The target is the peptidyl-prolyl cis-trans isomerase FKBP12.

Target sequence: MGVEKQVIRPGNGPKPAPGQTVTVHCTGFGKDGDLSQKFWSTKDEGQKPFSFQIGKGAVIKGWDEGVIGMQIGEVARLRCSSDYAYGAGGFPAWGIQPNSVLDFEIEVLSVQ

Starting binder sequence: GSEENLSKEERQFFRSLKYWLENFPFIRELFKKAVEKNGEDPKKVIEDFLERMEENGIDIQMYEDHLKFILKIADKHDVKDEFRELVKVVQ

Predicted complex (target, then binder):
Amino acid sequence: MGVEKQVIRPGNGPKPAPGQTVTVHCTGFGKDGDLSQKFWSTKDEGQKPFSFQIGKGAVIKGWDEGVIGMQIGEVARLRCSSDYAYGAGGFPAWGIQPNSVLDFEIEVLSVQ
Amino acid sequence: GSEENLSKEERQFFRSLKYWLENFPFIRELFKKAVEKNGEDPKKVIEDFLERMEENGIDIQMYEDHLKFILKIADKHDVKDEFRELVKVVQ
């Protein structure tokens, strides 16, 4: 199924190219198999915007492929099938069970 | 001290990391280098792995909670068998 995107707020800047470093705010949903339950956010106490090199396999496929289509300033909800997220391994530190579909609300803050 | 069997939840932390190494090529490369430097010492490898991610421009915020929990498991239990399964992925 891959990654499906729903734009919440359009951006007006450039889109990332593979290999660039993207900085985002992100809120993740899908704790305990429930897409209404948050498991993590860069806006949580003690957290900060998250940066990664896009398209390099440093993050889940849903981010590598979903964020490449997002402009600076865009806010979107990405729905990632389990094989585009954490798959059969899950993410137990955050209550993500094996084979979970996850939603991420992502805001692209910058591209370098 | 004395080791007990890992709980199903604790074992899942190792299975999740194994999945990362199998499916996240850049992360796998960094783990391989940490193993090459530190041998099969779980604590040293995981600590070096976190450092390598940061040095290579990966914000470790998402990975840190998971890997710190693995370190806590390794402090309380003998994880030699579970860790060896991770090392096999990068051999």

All structures and binding effects described here are computed estimates that await experimental confirmation.

## Trial 1: Y19V

Predicted affinity after Y19V stands below that of the parent sequence, here the starting binder. In binder helix 1, Tyr19 lies against target Tyr86, Gly87 and Gly89, whereas valine reaches only Gly89. Binder Phe24 also loses target Tyr86. The ring probably covers a stretch of loop that valine cannot span, and Tyr19 stays.

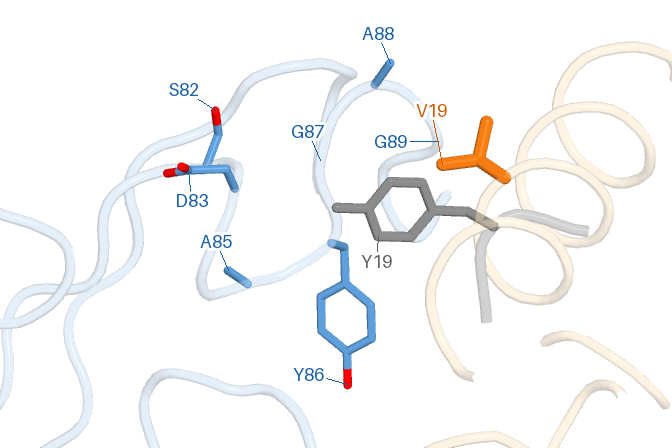
Y19V beside target Tyr86, Gly87 and Gly89, with the old side chain gray, the new one orange and target residues blue. In every panel, a dashed line is a polar contact in that particular model; the text follows the consensus of the predictions, so the two can differ.

## Trial 2: Y19Q+D65S

Y19Q+D65S on the binder sends predicted binding far below that of the parent sequence. The variant cannot be placed reliably on the target. Binder Asp65, in helix 4, has no stable contact to lose, so removal of the Tyr19 ring is the likelier cause, although the swaps are not separated. Neither is kept.

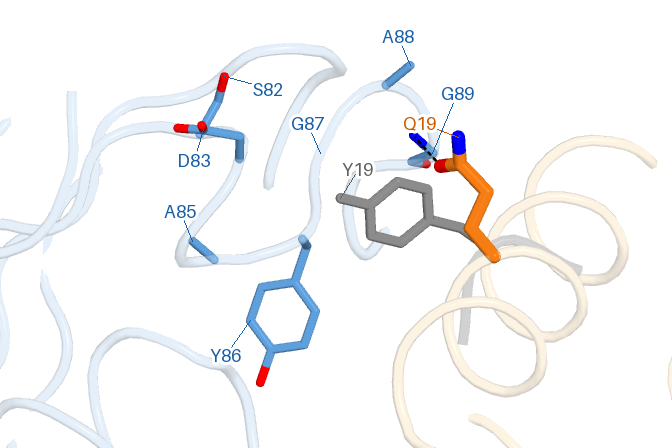
Y19Q near target Asp83, Tyr86 and Gly89.

## Trial 3: F13R+R15W+S16N+D65N

The computed effect of F13R+R15W+S16N+D65N is strongly unfavorable for binding, and the parent sequence stays. No dependable bound arrangement emerges. Before the swaps, binder Phe13 rests on target Pro92 and Ala93, while binder Ser16 hydrogen-bonds to the backbone of target Gly90. Disturbing this face of helix 1 may explain the loss, but no single swap can be blamed.

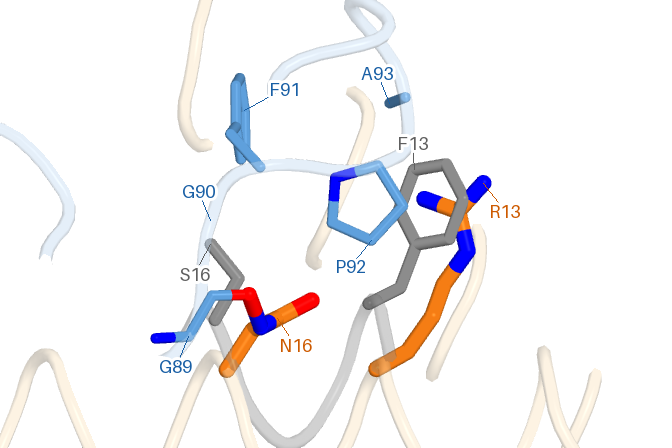
S16N and F13R along target Gly89 to Ala93.

## Trial 4: F13Y+H66Q

The F13Y+H66Q variant is predicted to bind more avidly than the parent sequence, and replaces it. Binder Tyr13 preserves the packing against target Pro92 and Ala93. In helix 4, Gln66 retains histidine's contacts with target Phe91 and Pro92 and adds a hydrogen bond to the Ala93 backbone. Binder Tyr19 also gains a bond to the backbone of target Asp83. These polar contacts plausibly help, with credit belonging to the pair.

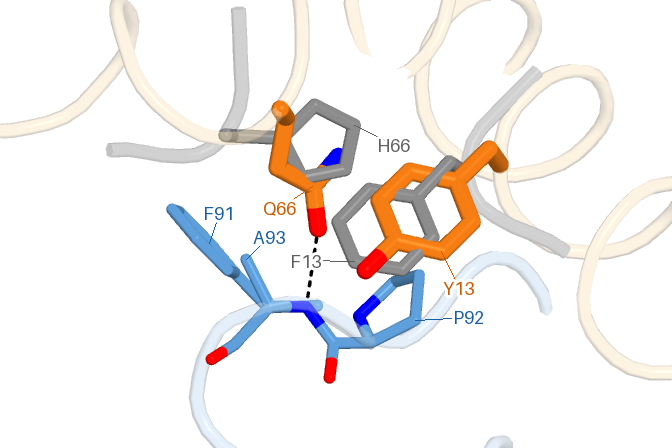
H66Q and F13Y around target Phe91, Pro92 and Ala93.

## Trial 5: S16L+F26Q

Variant S16L+F26Q has sharply decreased predicted affinity relative to the parent sequence and is discarded. Its position on the target is uncertain. Leucine lacks the hydroxyl that binder Ser16 can offer target Gly90, and glutamine replaces a helix 2 ring that leans on target Lys56 and Ala58. Either change could be responsible.

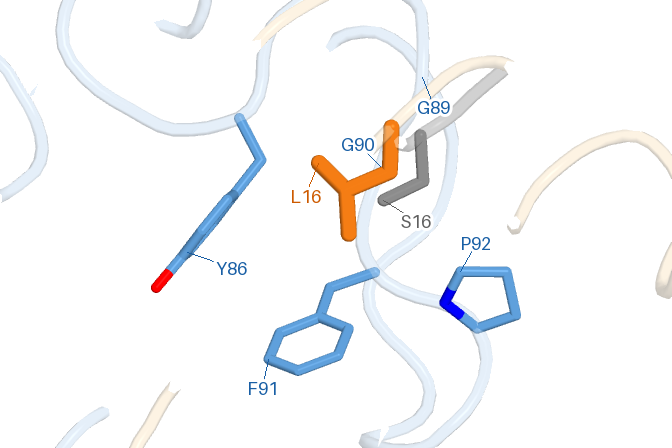
S16L facing target Gly89, Gly90 and Pro92.

## Trial 6: I27S

Modelled affinity after I27S falls below that of the parent sequence. Ile27, in binder helix 2, touches target Ala58, while serine makes no lasting contact. Neighboring contacts shift: binder Trp20 gains target Ala58 and Val59, but binder Tyr19 loses its bond to target Asp83. Isoleucine's nonpolar bulk appears to help seat the binder, and it stays.

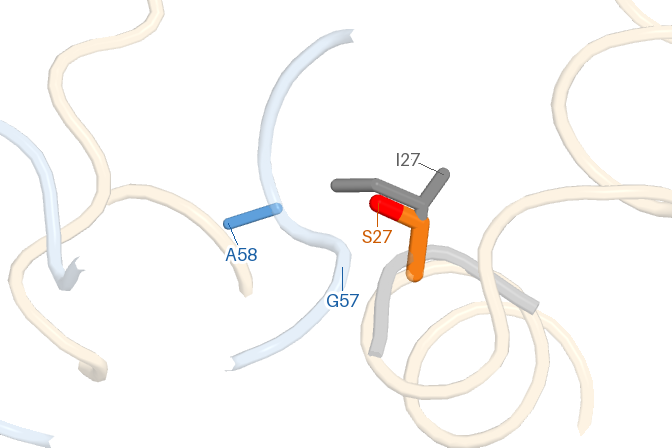
I27S next to target Gly57 and Ala58.

## Trial 7: R15G+N23D+D59Y+D65Q

With R15G+N23D+D59Y+D65Q on the binder, predicted binding is far down against the parent sequence, which is retained. The variant yields no trustworthy complex. Asp59, in a binder loop, originally forms a salt bridge with target Lys48 and touches Phe50, while the other replaced residues make little or no contact. Losing that charge is a plausible cause, though glycine could also destabilize helix 1.

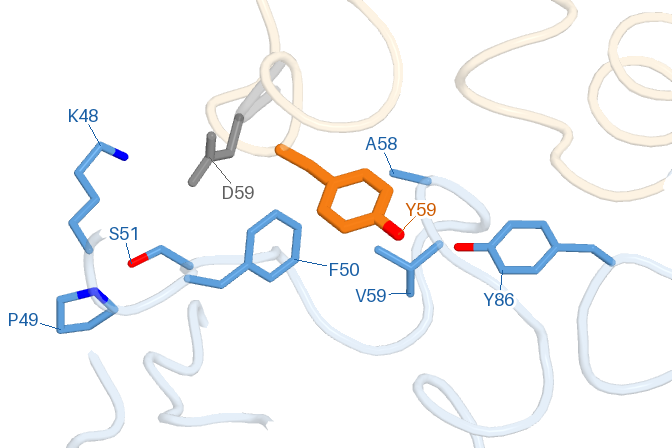
D59Y, superimposed on the earlier design's pose, near target Lys48 and Phe50.

## Trial 8: F24M

The predicted effect of F24M is favorable for binding, and the swap enters the parent sequence. This binder loop residue keeps its contacts with target Val59 and Ile60 but gives up Tyr86, while binder Gln61 gains target Trp40. Flexible methionine may fit the aliphatic patch better than a rigid ring.

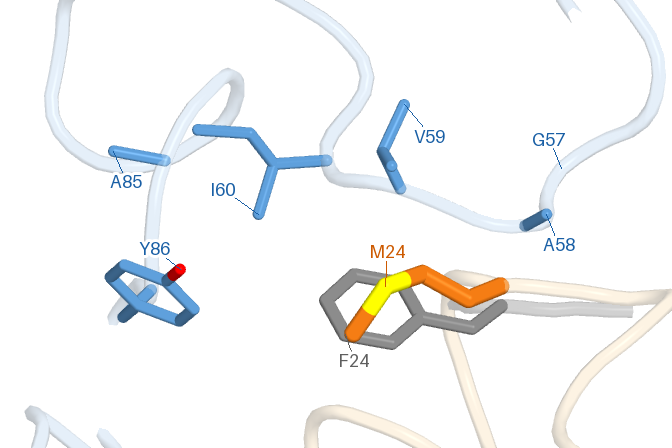
F24M among target Val59, Ile60 and Tyr86.

## Trial 9: Y13F+M62Y

The Y13F+M62Y variant is expected to bind less avidly than the parent sequence and is dropped. Binder loop residue Met62 sits among target Trp40, Phe50, Trp63 and Trp94. Tyrosine exchanges Trp63 for packing and a hydrogen bond with target Tyr86, while binder Gln61 loses Trp40 and Phe50. The ring may crowd this aromatic pocket, although the reversion at binder position 13 could contribute despite unchanged contacts.

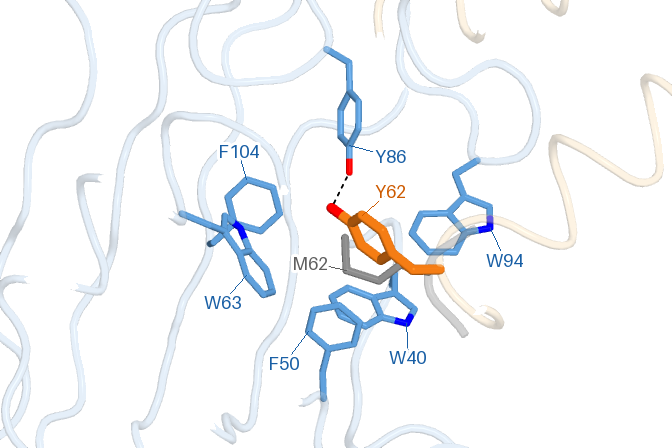
M62Y among target Trp40, Phe50, Trp63, Tyr86 and Trp94.

## Trial 10: Q12Y+S16K

For variant Q12Y+S16K, computed affinity is greatly decreased relative to the parent sequence, so neither swap is adopted. No convincing binding geometry is found. Binder Gln12 ordinarily hydrogen-bonds to the target backbone at Ala88 and Gly89, and Ser16 does so at Gly90. Larger side chains probably disrupt this close approach.

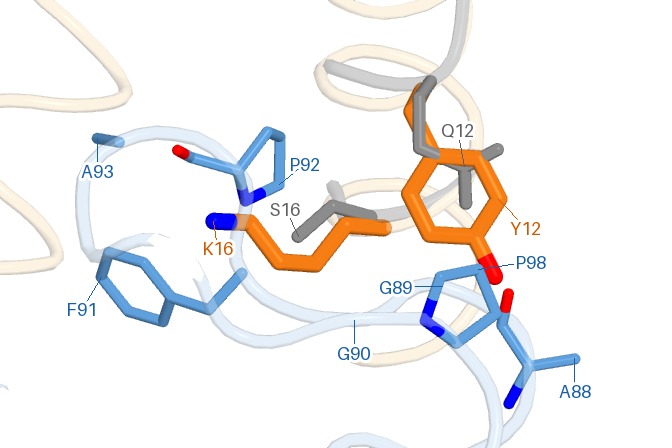
Q12Y+S16K, overlaid on the earlier design's pose, beside target Ala88, Gly89 and Gly90.

## Trial 11: L71I

Predicted affinity after L71I stands level with that of the parent sequence. Neither side chain at this position in binder helix 4 steadily engages the target, and Leu71 remains.

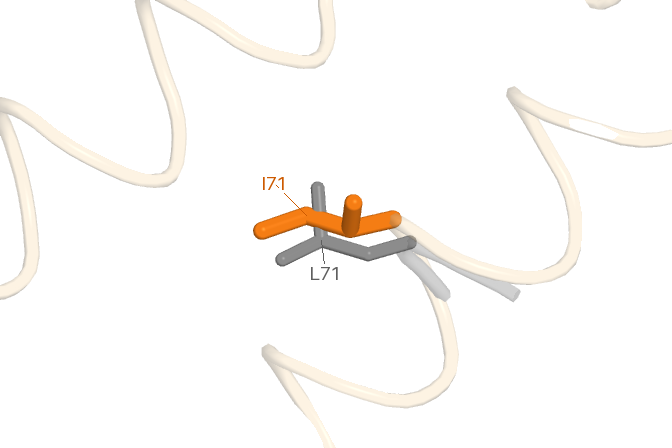
L71I, with no target residue close enough to be drawn.

## Trial 12: S16T

S16T on the binder brings modelled binding steeply down from the parent sequence. Threonine still bonds to the target Gly90 backbone and touches Pro92, and its packing on Gly89 becomes a hydrogen bond. Elsewhere, binder Asp59 loses its salt bridge to target Lys48. The local contacts do not explain so large a drop. The extra methyl group may shift the binder, consistent with the losses in every variant that enlarges Ser16. Serine stays.

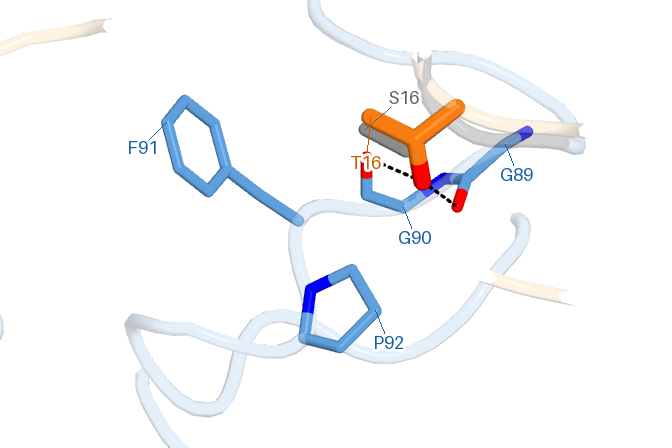
S16T against target Gly89 to Pro92.

## Trial 13: R15K+W20M+M62I+F69E

R15K+W20M+M62I+F69E has a favorable computed effect on binding, and all four swaps join the parent sequence. Binder Met20 touches target Phe91 as tryptophan does, and binder Ile62 keeps target Trp40, Phe50 and Trp94 while losing Trp63. Binder position 15 still only grazes target Gly89, and position 69 has no steady partner. The contacts neither explain the gain nor single out a swap.

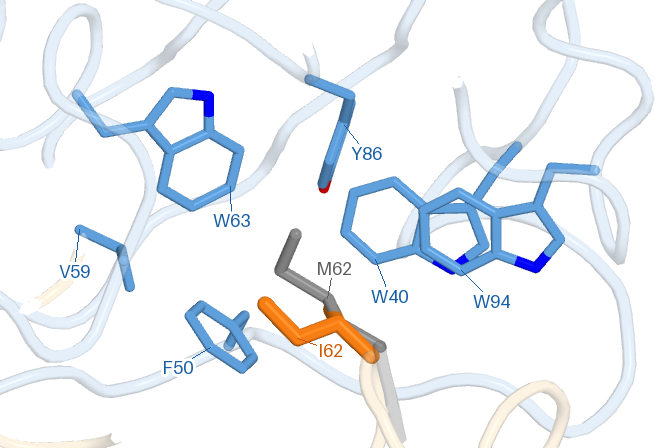
M62I among target Trp40, Phe50, Trp63 and Trp94.

## Trial 14: Q12V+M24Q+F26V+Q61W

The Q12V+M24Q+F26V+Q61W variant is predicted to bind far less avidly than the parent sequence and is set aside. Binder Trp61 spreads over target Trp40, Thr42, Lys48 and Phe50 but forfeits glutamine's bond to the Lys48 backbone. On the binder, Val12 loses the bonds to target Ala88 and Gly89, Val26 the backbone bond to Gly57, and Gln24 the contact with Ile60. The binder's Asp59 salt bridge also disappears. Added packing apparently cannot offset these combined losses.

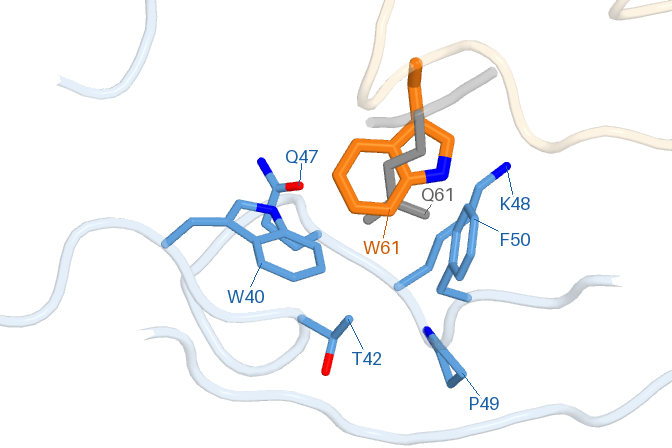
Q61W beside target Trp40, Thr42, Lys48 and Phe50.

## Trial 15: M24Y+I27W+I62V+Y63M

Variant M24Y+I27W+I62V+Y63M shows decreased predicted affinity relative to the parent sequence, which stands. Binder Tyr24 gains hydrogen bonds to the target backbone at Lys61 and Ala85, as does binder Trp27 at Gly57 and Ala58. However, binder Val62 loses target Phe50, and Met63 lacks tyrosine's bond to target Ala58. Bonds from binder Gln12 to target Ala88 and binder Phe26 to target Gly57 also vanish. The new bonds seem to come at the expense of the existing fit.

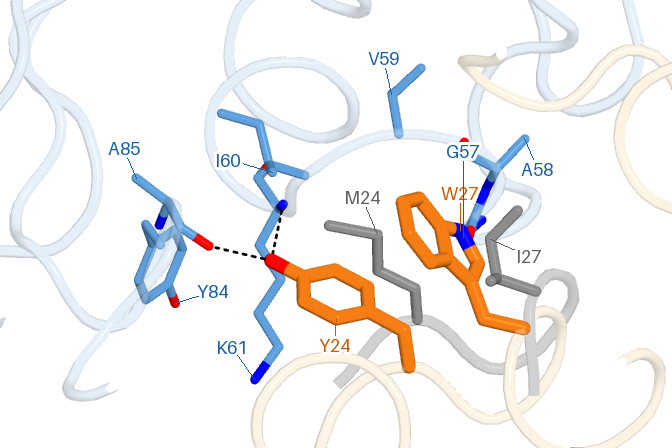
M24Y and I27W near target Gly57, Ala58, Lys61 and Ala85.

## Trial 16: E9K+D65E

Computed affinity after E9K+D65E is about level with that of the parent sequence. Binder Lys9 brushes target Pro92, binder Glu65 settles against target Ala93, and binder Gln61 gains target Gln47. These seemingly peripheral contacts bring no clear benefit, and neither swap is carried forward.

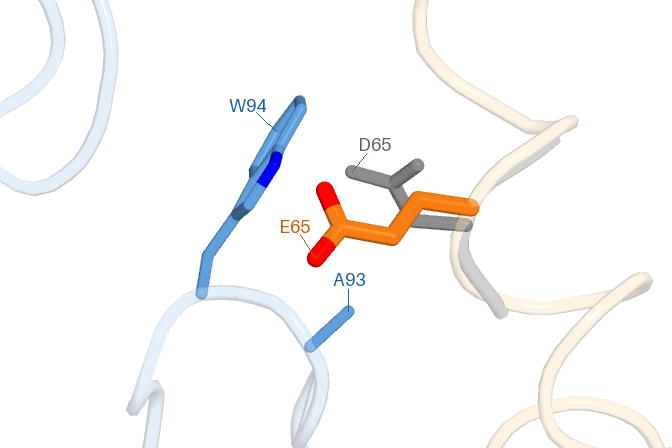
D65E beside target Ala93 and Trp94.

## Trial 17: R84K

R84K on the binder leaves predicted binding flat against the parent sequence. The swap conserves a positive charge in helix 5, where neither residue holds a target contact, and Arg84 is retained.

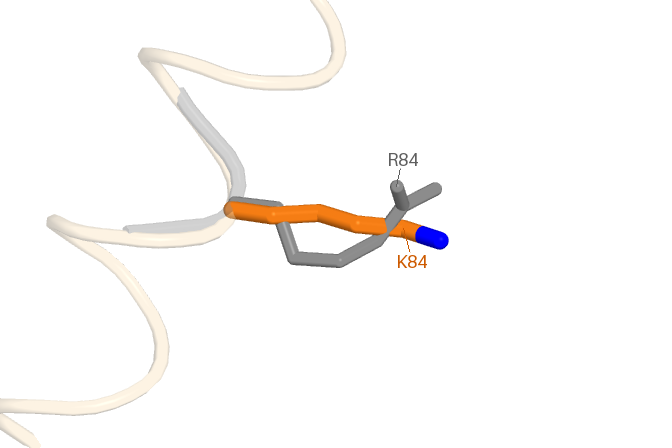
R84K, with no target residue near enough to appear.

## The resulting design

The best design comes from trial 13 and carries F13Y+R15K+W20M+F24M+M62I+H66Q+F69E. It is predicted to bind far better than the starting binder, with a confidently modelled interface.

Final binder sequence: GSEENLSKEERQYFKSLKYMLENMPFIRELFKKAVEKNGEDPKKVIEDFLERMEENGIDIQIYEDQLKEILKIADKHDVKDEFRELVKVVQ

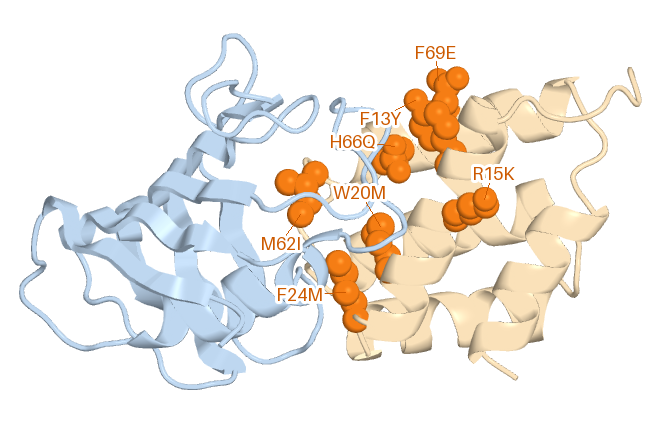
The final complex, with the target pale blue, the binder pale orange and side chains that differ from the start as orange spheres.

The predictions favor a binder that hydrogen-bonds to the backbone of FKBP12's loops. Binder Gln12, Ser16, Tyr19 and Gln66 do so between target Asp83 and Ala93, while binder Phe26 and Tyr63 engage target Gly57 and Ala58. Binder Asp59 and Gln61 meet the charge and backbone of target Lys48, respectively.

Nonpolar packing completes the interface, with binder Tyr13 on target Pro92, Met20 on Phe91, Met24 on Val59 and Ile60, Ile27 on Ala58, and the medium-sized Ile62 among Trp40, Phe50 and Trp94.

Single swaps give the clearest support for a small serine at binder position 16, an aromatic tyrosine at 19, a flexible methionine at 24 and a hydrophobic residue at 27. The other preferences rest on combined swaps. The predictions argue against enlarging Ser16, trimming Tyr19 or Ile27, and trading established backbone hydrogen bonds or the Asp59 salt bridge for aromatic bulk.